# Mutational analysis of a nanobody designed against a Campylobacter WYL domain protein

The target was a WYL domain-containing protein from an unclassified Campylobacter, possibly a single domain of it.

Target sequence: MCSAIKNHYILNFTYAEKPRTANPYAFIFRLGVWYVLCDEKGVLKTFTFEKISNLDVLEQTFSPENEKLAQIKENKNHWFSSAPVEAILRLSITATAYLNHKQFFIKQKITKKDEKFAYLSVTAAFEDEILNFAKLYLPYVKIIEPANLQSKFEKILQDYLEKSANATNTDGKIS

The site spanned the target's N-terminal segment, strands bearing Pro24 to Phe27, Trp34 and Val36, a helical turn at Phe49 to Lys51, and the following loop up to Glu59. The binder was a 113-residue nanobody, numbered sequentially along its chain.

Starting design: DVQLQASGGGSVQAGGSLRLSCVASQNLFFFLAMGWYRQVPGSQRERVALISMNSAIYAGSVEGRFTISRDNAKNSIYLQMNNLKPEDSAVYYCRALNLFSYWGQGTQVTVSS

A model of the two together, with the target as the first chain:
Amino acid sequence: MCSAIKNHYILNFTYAEKPRTANPYAFIFRLGVWYVLCDEKGVLKTFTFEKISNLDVLEQTFSPENEKLAQIKENKNHWFSSAPVEAILRLSITATAYLNHKQFFIKQKITKKDEKFAYLSVTAAFEDEILNFAKLYLPYVKIIEPANLQSKFEKILQDYLEKSANATNTDGKIS
Amino acid sequence: DVQLQASGGGSVQAGGSLRLSCVASQNLFFFLAMGWYRQVPGSQRERVALISMNSAIYAGSVEGRFTISRDNAKNSIYLQMNNLKPEDSAVYYCRALNLFSYWGQGTQVTVSS
Repeated sequence: MCSAIKNHYILNFTYAEKPRTANPYAFIFRLGVWYVLCDEKGVLKTFTFEKISNLDVLEQTFSPENEKLAQIKENKNHWFSSAPVEAILRLSITATAYLNHKQFFIKQKITKKDEKFAYLSVTAAFEDEILNFAKLYLPYVKIIEPANLQSKFEKILQDYLEKSANATNTDGKIS
Repeated sequence: DVQLQASGGGSVQAGGSLRLSCVASQNLFFFLAMGWYRQVPGSQRERVALISMNSAIYAGSVEGRFTISRDNAKNSIYLQMNNLKPEDSAVYYCRALNLFSYWGQGTQVTVSS
């Protein structure tokens, strides 16, 4: 008979080639990626699960802190980032229907709107969230700020177009 | 809800081999780790082997003799136990970890001299 044991076990693991001991608060799936939200030495941090190695589960447990549980509860996307990304996205009016009842980012708000476009202020945990959003809703989204992120997005599209123009199954280009 | 079904226990002479299997009711990607623990009466459960996406770790007493593996298509992990010793006799439990621990029913391994 299988049952869940609801003790909060402490974890040991390697991340970014450093040993870590951390108290897991959440295990979160977003856009195909698993993340572990942990308290490490009093700081809530998000670890990309795919980058965790040498994972061990200690028999030592911790008591979740109410203040940290409240922070997690208040964050609807259950994300904590040491380097959140602020952005302004321009959406065609057609694309605004995708947003009116959905939360894609830690924070999002339409700040300006005209007949053609809406401007969305967002806070994302990682740059890839913004890039993946723009890819999902092609061609309706432009990254207004930061400009270097729009450049990264355009580079991705340029690379795709170059590879798609290759009519063979090889990695090479046909030019 | 998570369900774990362990099998493969039995009796074997010292030096022999056994293979334990554990089938999860969910895709293994939903777990941070899965593994095998063992317990003799009067003792705490001890970690024998633990496997995650990128690595496996072993108790020192079994390293080189036991191998944990996973088959994502079958939602299963395995413990290949070679060169078994009488001190390996125990009830072996499958464990899966998401945020909390989930335990399977034990399977008895008995190694005779």

Nothing was measured: all structures and effects on binding were computational predictions. Each trial mutated the reference, the best design up to that point.

## 1. Phe29→Asn/Leu50→Tyr

Set against the reference, Phe29→Asn/Leu50→Tyr showed far inferior predicted binding. In the binder, Phe29 of CDR1 had made a backbone hydrogen bond to target Trp34, and Leu50 of CDR2 had rested against target Asp56. The variant had no reliable bound pose. A bulky tyrosine may have crowded the Asp56 loop, but neither mutation was tested alone.

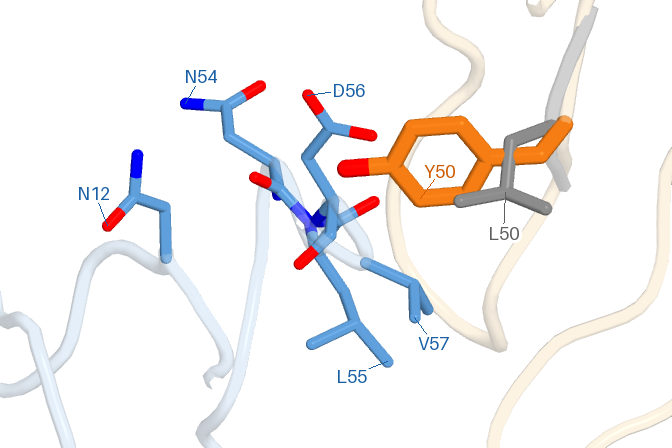
Leu50→Tyr near target Asn54 to Val57, with the old side chain gray, the new one orange and target residues blue. In every panel, a dashed line is a polar contact in that particular model; the text follows the consensus of the predictions, so the two can differ.

## 2. Asn54→Tyr/Leu97→Phe/Phe100→Leu

In short, Asn54→Tyr/Leu97→Phe/Phe100→Leu was predicted to be much worse. Binder Asn54 had hydrogen-bonded to the backbone of target Glu50, while in CDR3, Leu97 had contacted target Val57 and Phe100 had lain against Lys6 and His8. No convincing complex emerged. Loss of the asparagine amide or crowding by the new rings could have been responsible.

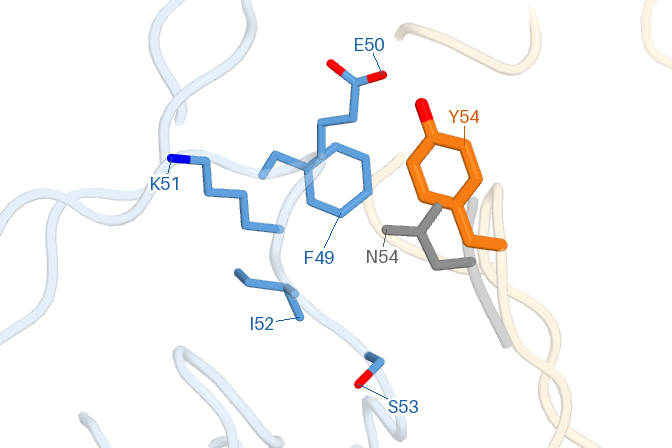
Asn54→Tyr beside target Phe49 to Ser53.

## 3. Ser55→Asn/Ser101→Lys/Tyr102→Trp

The computed outcome of Ser55→Asn/Ser101→Lys/Tyr102→Trp was strongly negative for binding. Binder Ser55 had hydrogen-bonded to the backbone of target Asn54, Ser101 had paired backbones with target Ile5 and touched Tyr9, and Tyr102 had contacted Ala4. The variant could not be placed with confidence, perhaps because all three replacements demanded more room.

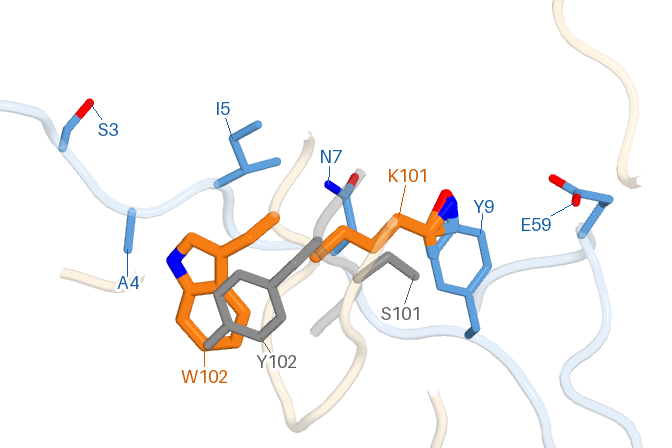
Ser101→Lys/Tyr102→Trp near target Ala4, Ile5 and Tyr9.

## 4. Met53→Gly/Ile57→Lys

The Met53→Gly/Ile57→Lys variant was expected to bind far more weakly than the reference. These CDR2 residues had packed against the target, Met53 on Phe49 and Glu50, and Ile57 on Asn54 and Asp56. Its pose was uncertain, and this trial alone could not separate removing the methionine from adding a charge.

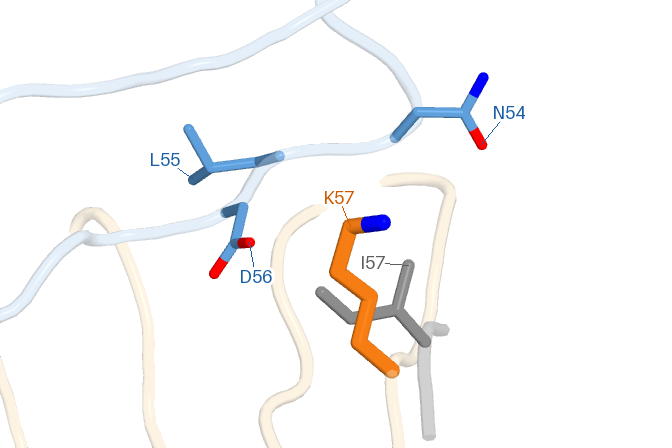
Ile57→Lys beside target Asn54, Leu55 and Asp56.

## 5. Phe100→Val/Tyr102→Asn

In the model, Phe100→Val/Tyr102→Asn performed much worse than the reference. It removed two CDR3 rings that had met target Ala4, Lys6 and His8. With no dependable pose, the contacts could not explain the result, and the starting design remained the reference.

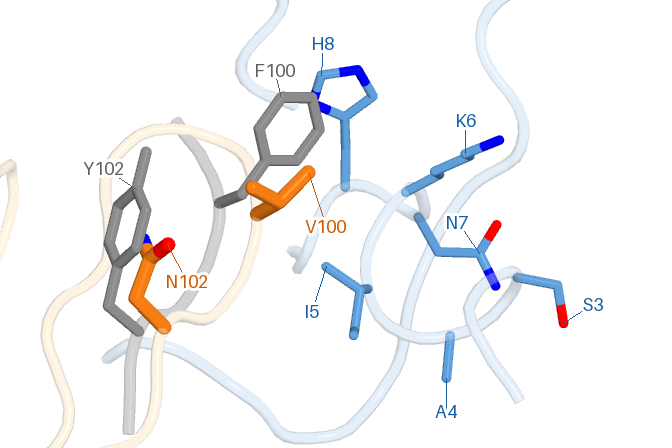
Phe100→Val/Tyr102→Asn along target Ser3 to His8.

## 6. Phe30→Ser/Ala56→Lys/Ile57→Lys

The predicted effect of Phe30→Ser/Ala56→Lys/Ile57→Lys was favorable, and the variant became the reference. Binder Phe30 had only grazed target Phe27, whereas serine settled against Trp34. Position 56 made no persistent contact before or after. Lys57 kept the contact with target Asp56, whose negative charge plausibly suited it, but left Asn54.

Nearby, framework Arg47 gained a hydrogen bond to the backbone of target Val57, and binder Ser55 switched its bond from target Asn54 to Leu55. No single mutation could be credited, although the tolerance of Lys57 pointed to Met53→Gly as the problem in trial 4.

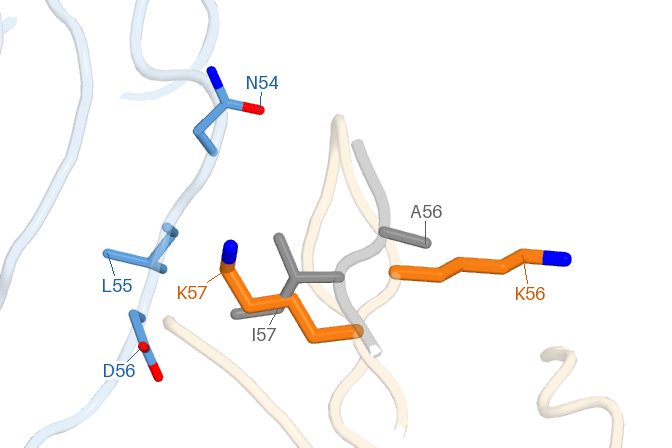
Ile57→Lys/Ala56→Lys near target Asn54, Leu55 and Asp56.

## 7. Met53→Gly

Compared with the new reference, Met53→Gly had far inferior computed binding. Glycine left no side chain to cover target Phe49 and Glu50, and no credible pose was found. With its neighbors unchanged, the flexible, nonpolar methionine appeared important for seating CDR2.

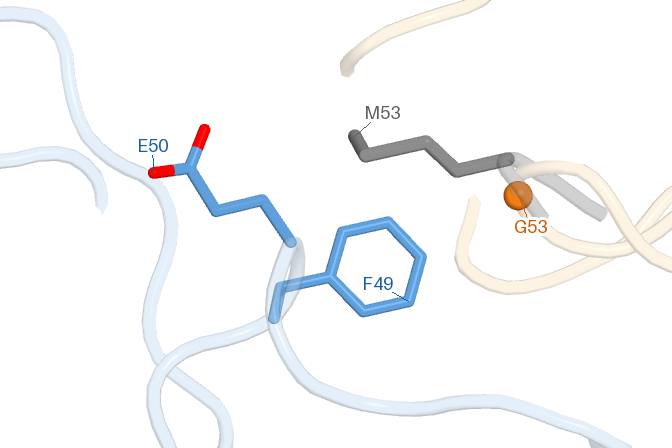
Met53→Gly opposite target Phe49 and Glu50.

## 8. Phe29→Leu

In a word, Phe29→Leu was predicted to be neutral. Leucine preserved the binder's backbone hydrogen bond to target Trp34, an interaction that needs no aromatic ring. The reference retained phenylalanine.

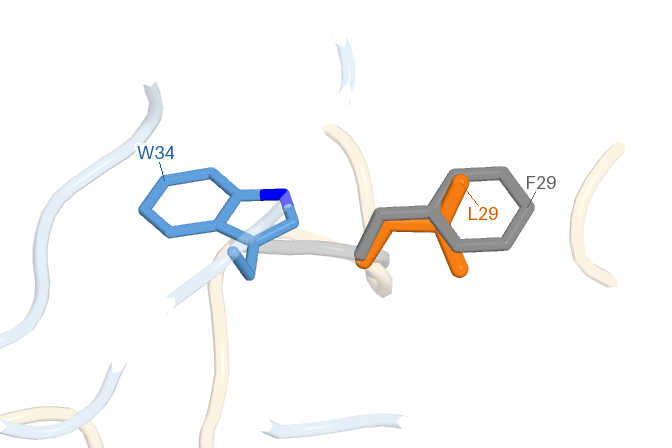
Phe29→Leu beside target Trp34.

## 9. Met53→Gly/Asn98→Ser

The computed result for Met53→Gly/Asn98→Ser was sharply negative. Binder Asn98 had merely brushed target Phe27, and the variant lacked a trustworthy pose. Losing Met53 from target Phe49 and Glu50 probably sufficed, as in trial 7.

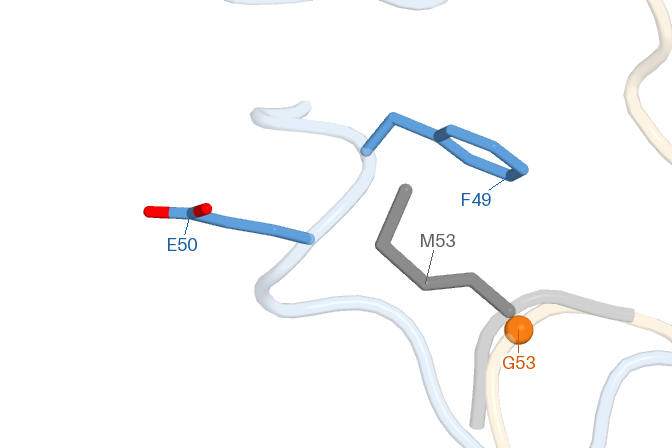
Met53→Gly facing target Phe49 and Glu50.

## 10. Phe100→Gly

The Phe100→Gly variant was predicted to bind more tightly and became the reference. The ring had lain on target Lys6 and His8, whereas glycine only skimmed Asn7 and Tyr9. Binder Leu99 now reached His8, and Arg95 formed a hydrogen bond to Tyr9 and a salt bridge to Glu59. Binder Ser101 and Tyr102 lost their contacts with target Ile5 and Ala4.

Glycine's small size and backbone freedom may have let CDR3 settle differently. Leucine and valine, tried earlier alongside other mutations, offered neither to the same degree.

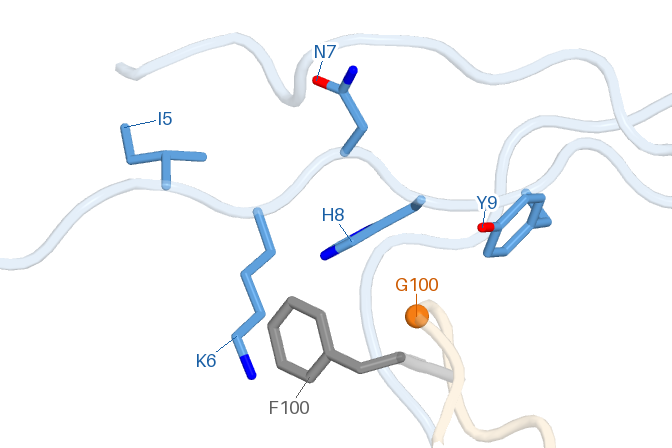
Phe100→Gly beside target Ile5 to Tyr9.

## 11. Leu32→Ile/Leu97→Ile

Against the target, Leu32→Ile/Leu97→Ile performed better than the reference in the model and was carried forward. In CDR1, Ile32 kept target Phe27 and Phe49 but exchanged Val36 for Leu11, while Ile97 in CDR3 stayed on Val57. Binder Phe29 gained packing against Trp34, although Arg95 lost its bond to Tyr9. Branching closer to the backbone may have fitted these hydrophobic surfaces better, but the two contributions were not separated.

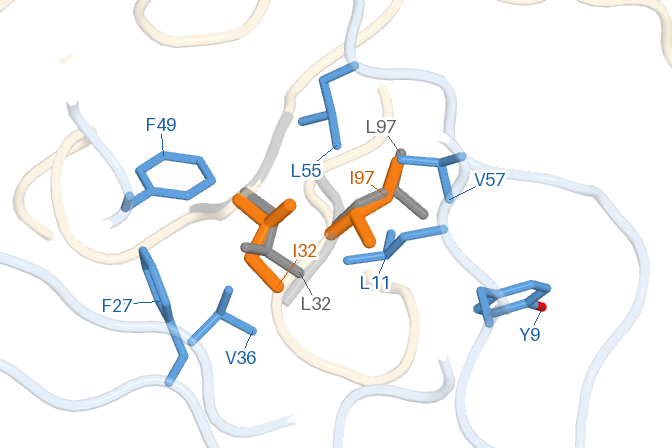
Leu32→Ile/Leu97→Ile among target Leu11, Phe27, Val36, Phe49 and Val57.

## 12. Ser52→Gly/Asn98→Ser

The expected effect of Ser52→Gly/Asn98→Ser on binding was unfavorable. Binder Ser52 had rested on target Leu55 and Asn98 had lightly touched Phe27, but neither replacement held a lasting contact. The lost packing may have mattered while the rest of CDR2 stayed unchanged.

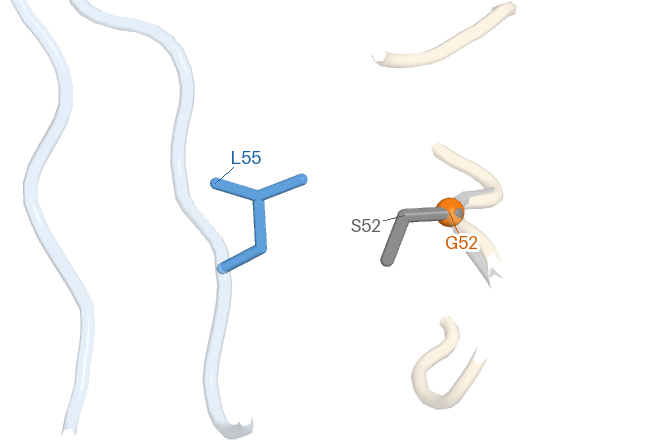
Ser52→Gly beside target Leu55.

## 13. Leu28→Ile/Met53→Gly/Asn98→Ser

Set against the reference, Leu28→Ile/Met53→Gly/Asn98→Ser showed far inferior modelled binding. Its pose was unreliable. Binder Leu28 had made no stable contact and Asn98 very little, so removing Met53 from target Phe49 and Glu50 was the likeliest cause.

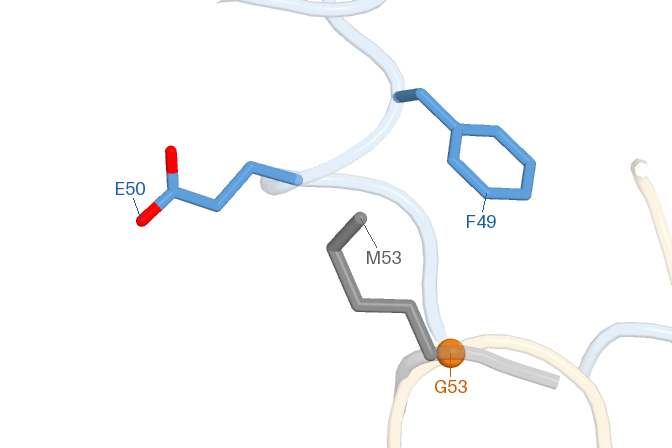
Met53→Gly near target Phe49 and Glu50.

## 14. Met53→Gly

Tested alone on the current reference, Met53→Gly was predicted to be much worse. Again no well-defined complex formed. The intervening CDR1 and CDR3 mutations apparently could not compensate for uncovering target Phe49 and Glu50.

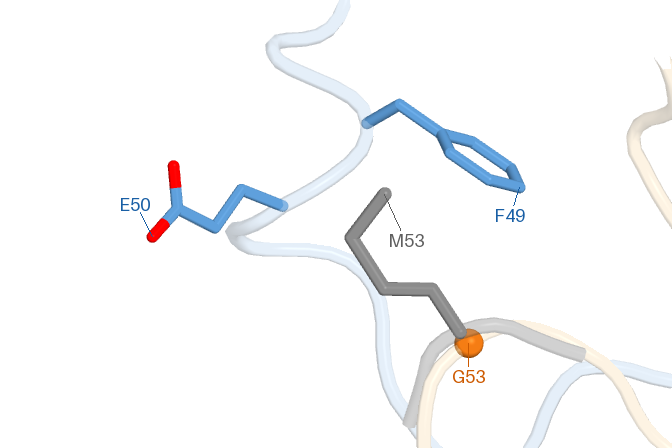
Met53→Gly with target Phe49 and Glu50.

## 15. Ser52→Gly/Met53→Gly/Asn98→Ser

The computed outcome of Ser52→Gly/Met53→Gly/Asn98→Ser was essentially flat, and the reference was kept. Both glycines made only glancing contact with target Phe49 and Leu55, and Ser98 made no steady contact. However, binder Ser55 gained packing on target Leu55 and, like Lys57, a hydrogen bond to target Asn54. Binder Asn54 lost its bond to the Ile52 backbone.

Every other variant with Gly53 had fared far worse. Two adjacent glycines may have allowed CDR2 to rearrange, with new polar contacts offsetting the missing methionine.

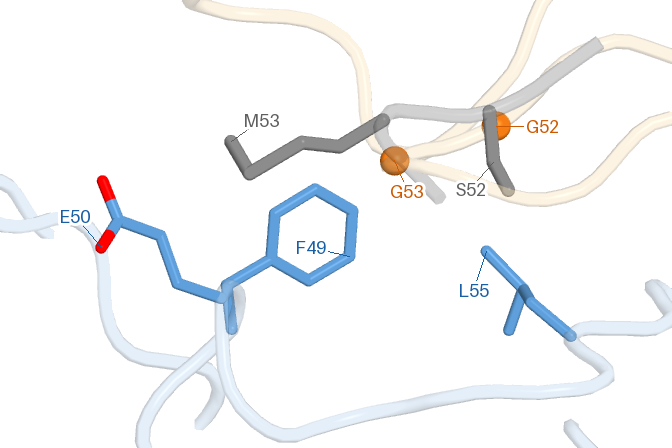
Met53→Gly/Ser52→Gly near target Phe49, Glu50 and Leu55.

## 16. Leu28→Ile

The Leu28→Ile variant and the reference were predicted to bind about equally. Neither side chain at this CDR1 position consistently engaged the target, and the mutation was not retained.

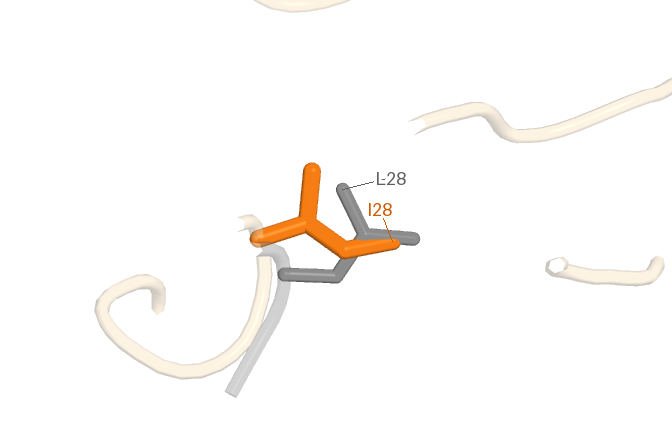
Leu28→Ile, with no target residue close enough to be drawn.

## What the predictions favored

The best design came from trial 11 and carried Phe30→Ser/Leu32→Ile/Ala56→Lys/Ile57→Lys/Leu97→Ile/Phe100→Gly. Its predicted binding was far better than that of the starting design, and its interface was modelled with confidence.

Final design: DVQLQASGGGSVQAGGSLRLSCVASQNLFSFIAMGWYRQVPGSQRERVALISMNSKKYAGSVEGRFTISRDNAKNSIYLQMNNLKPEDSAVYYCRAINLGSYWGQGTQVTVSS

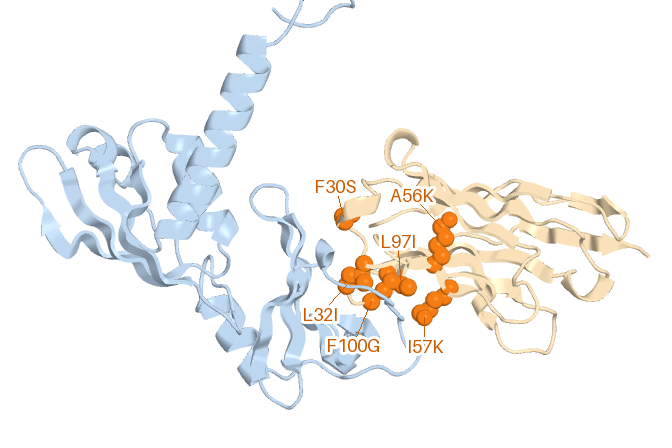
The final complex, with the target pale blue, the binder pale orange and side chains differing from the start as orange spheres.

The predictions favored nonpolar binder side chains on the target's hydrophobic surfaces: Ile32 on Leu11, Phe27 and Phe49, Met53 on Phe49 and Glu50, Ile97 on Val57, and Leu99 on His8 and Pro24 to Ala26. Binder Phe29 and Ser30 met target Trp34, with leucine an acceptable substitute at 29 when tested.

Positive charge suited the acidic loop, where binder Arg47 and Lys57 met target Asp56, and Arg95 met Glu59. Small polar residues lined the adjoining stretch, with binder Ser52 on target Leu55, and Asn54 and Ser55 bonding to the target backbone. Glycine was preferred at binder position 100, next to Ser101 on target Tyr9.

The clearest change to avoid was removing Met53, which was tolerated only when Gly52 and Ser98 accompanied it. Ser52→Gly/Asn98→Ser without Gly53 was also disfavored. Larger residues at binder positions 50, 54, 55, 97, 101 and 102, and asparagine at 29 or 102, appeared only in poorly scoring combinations and remained suspect, though individually untested.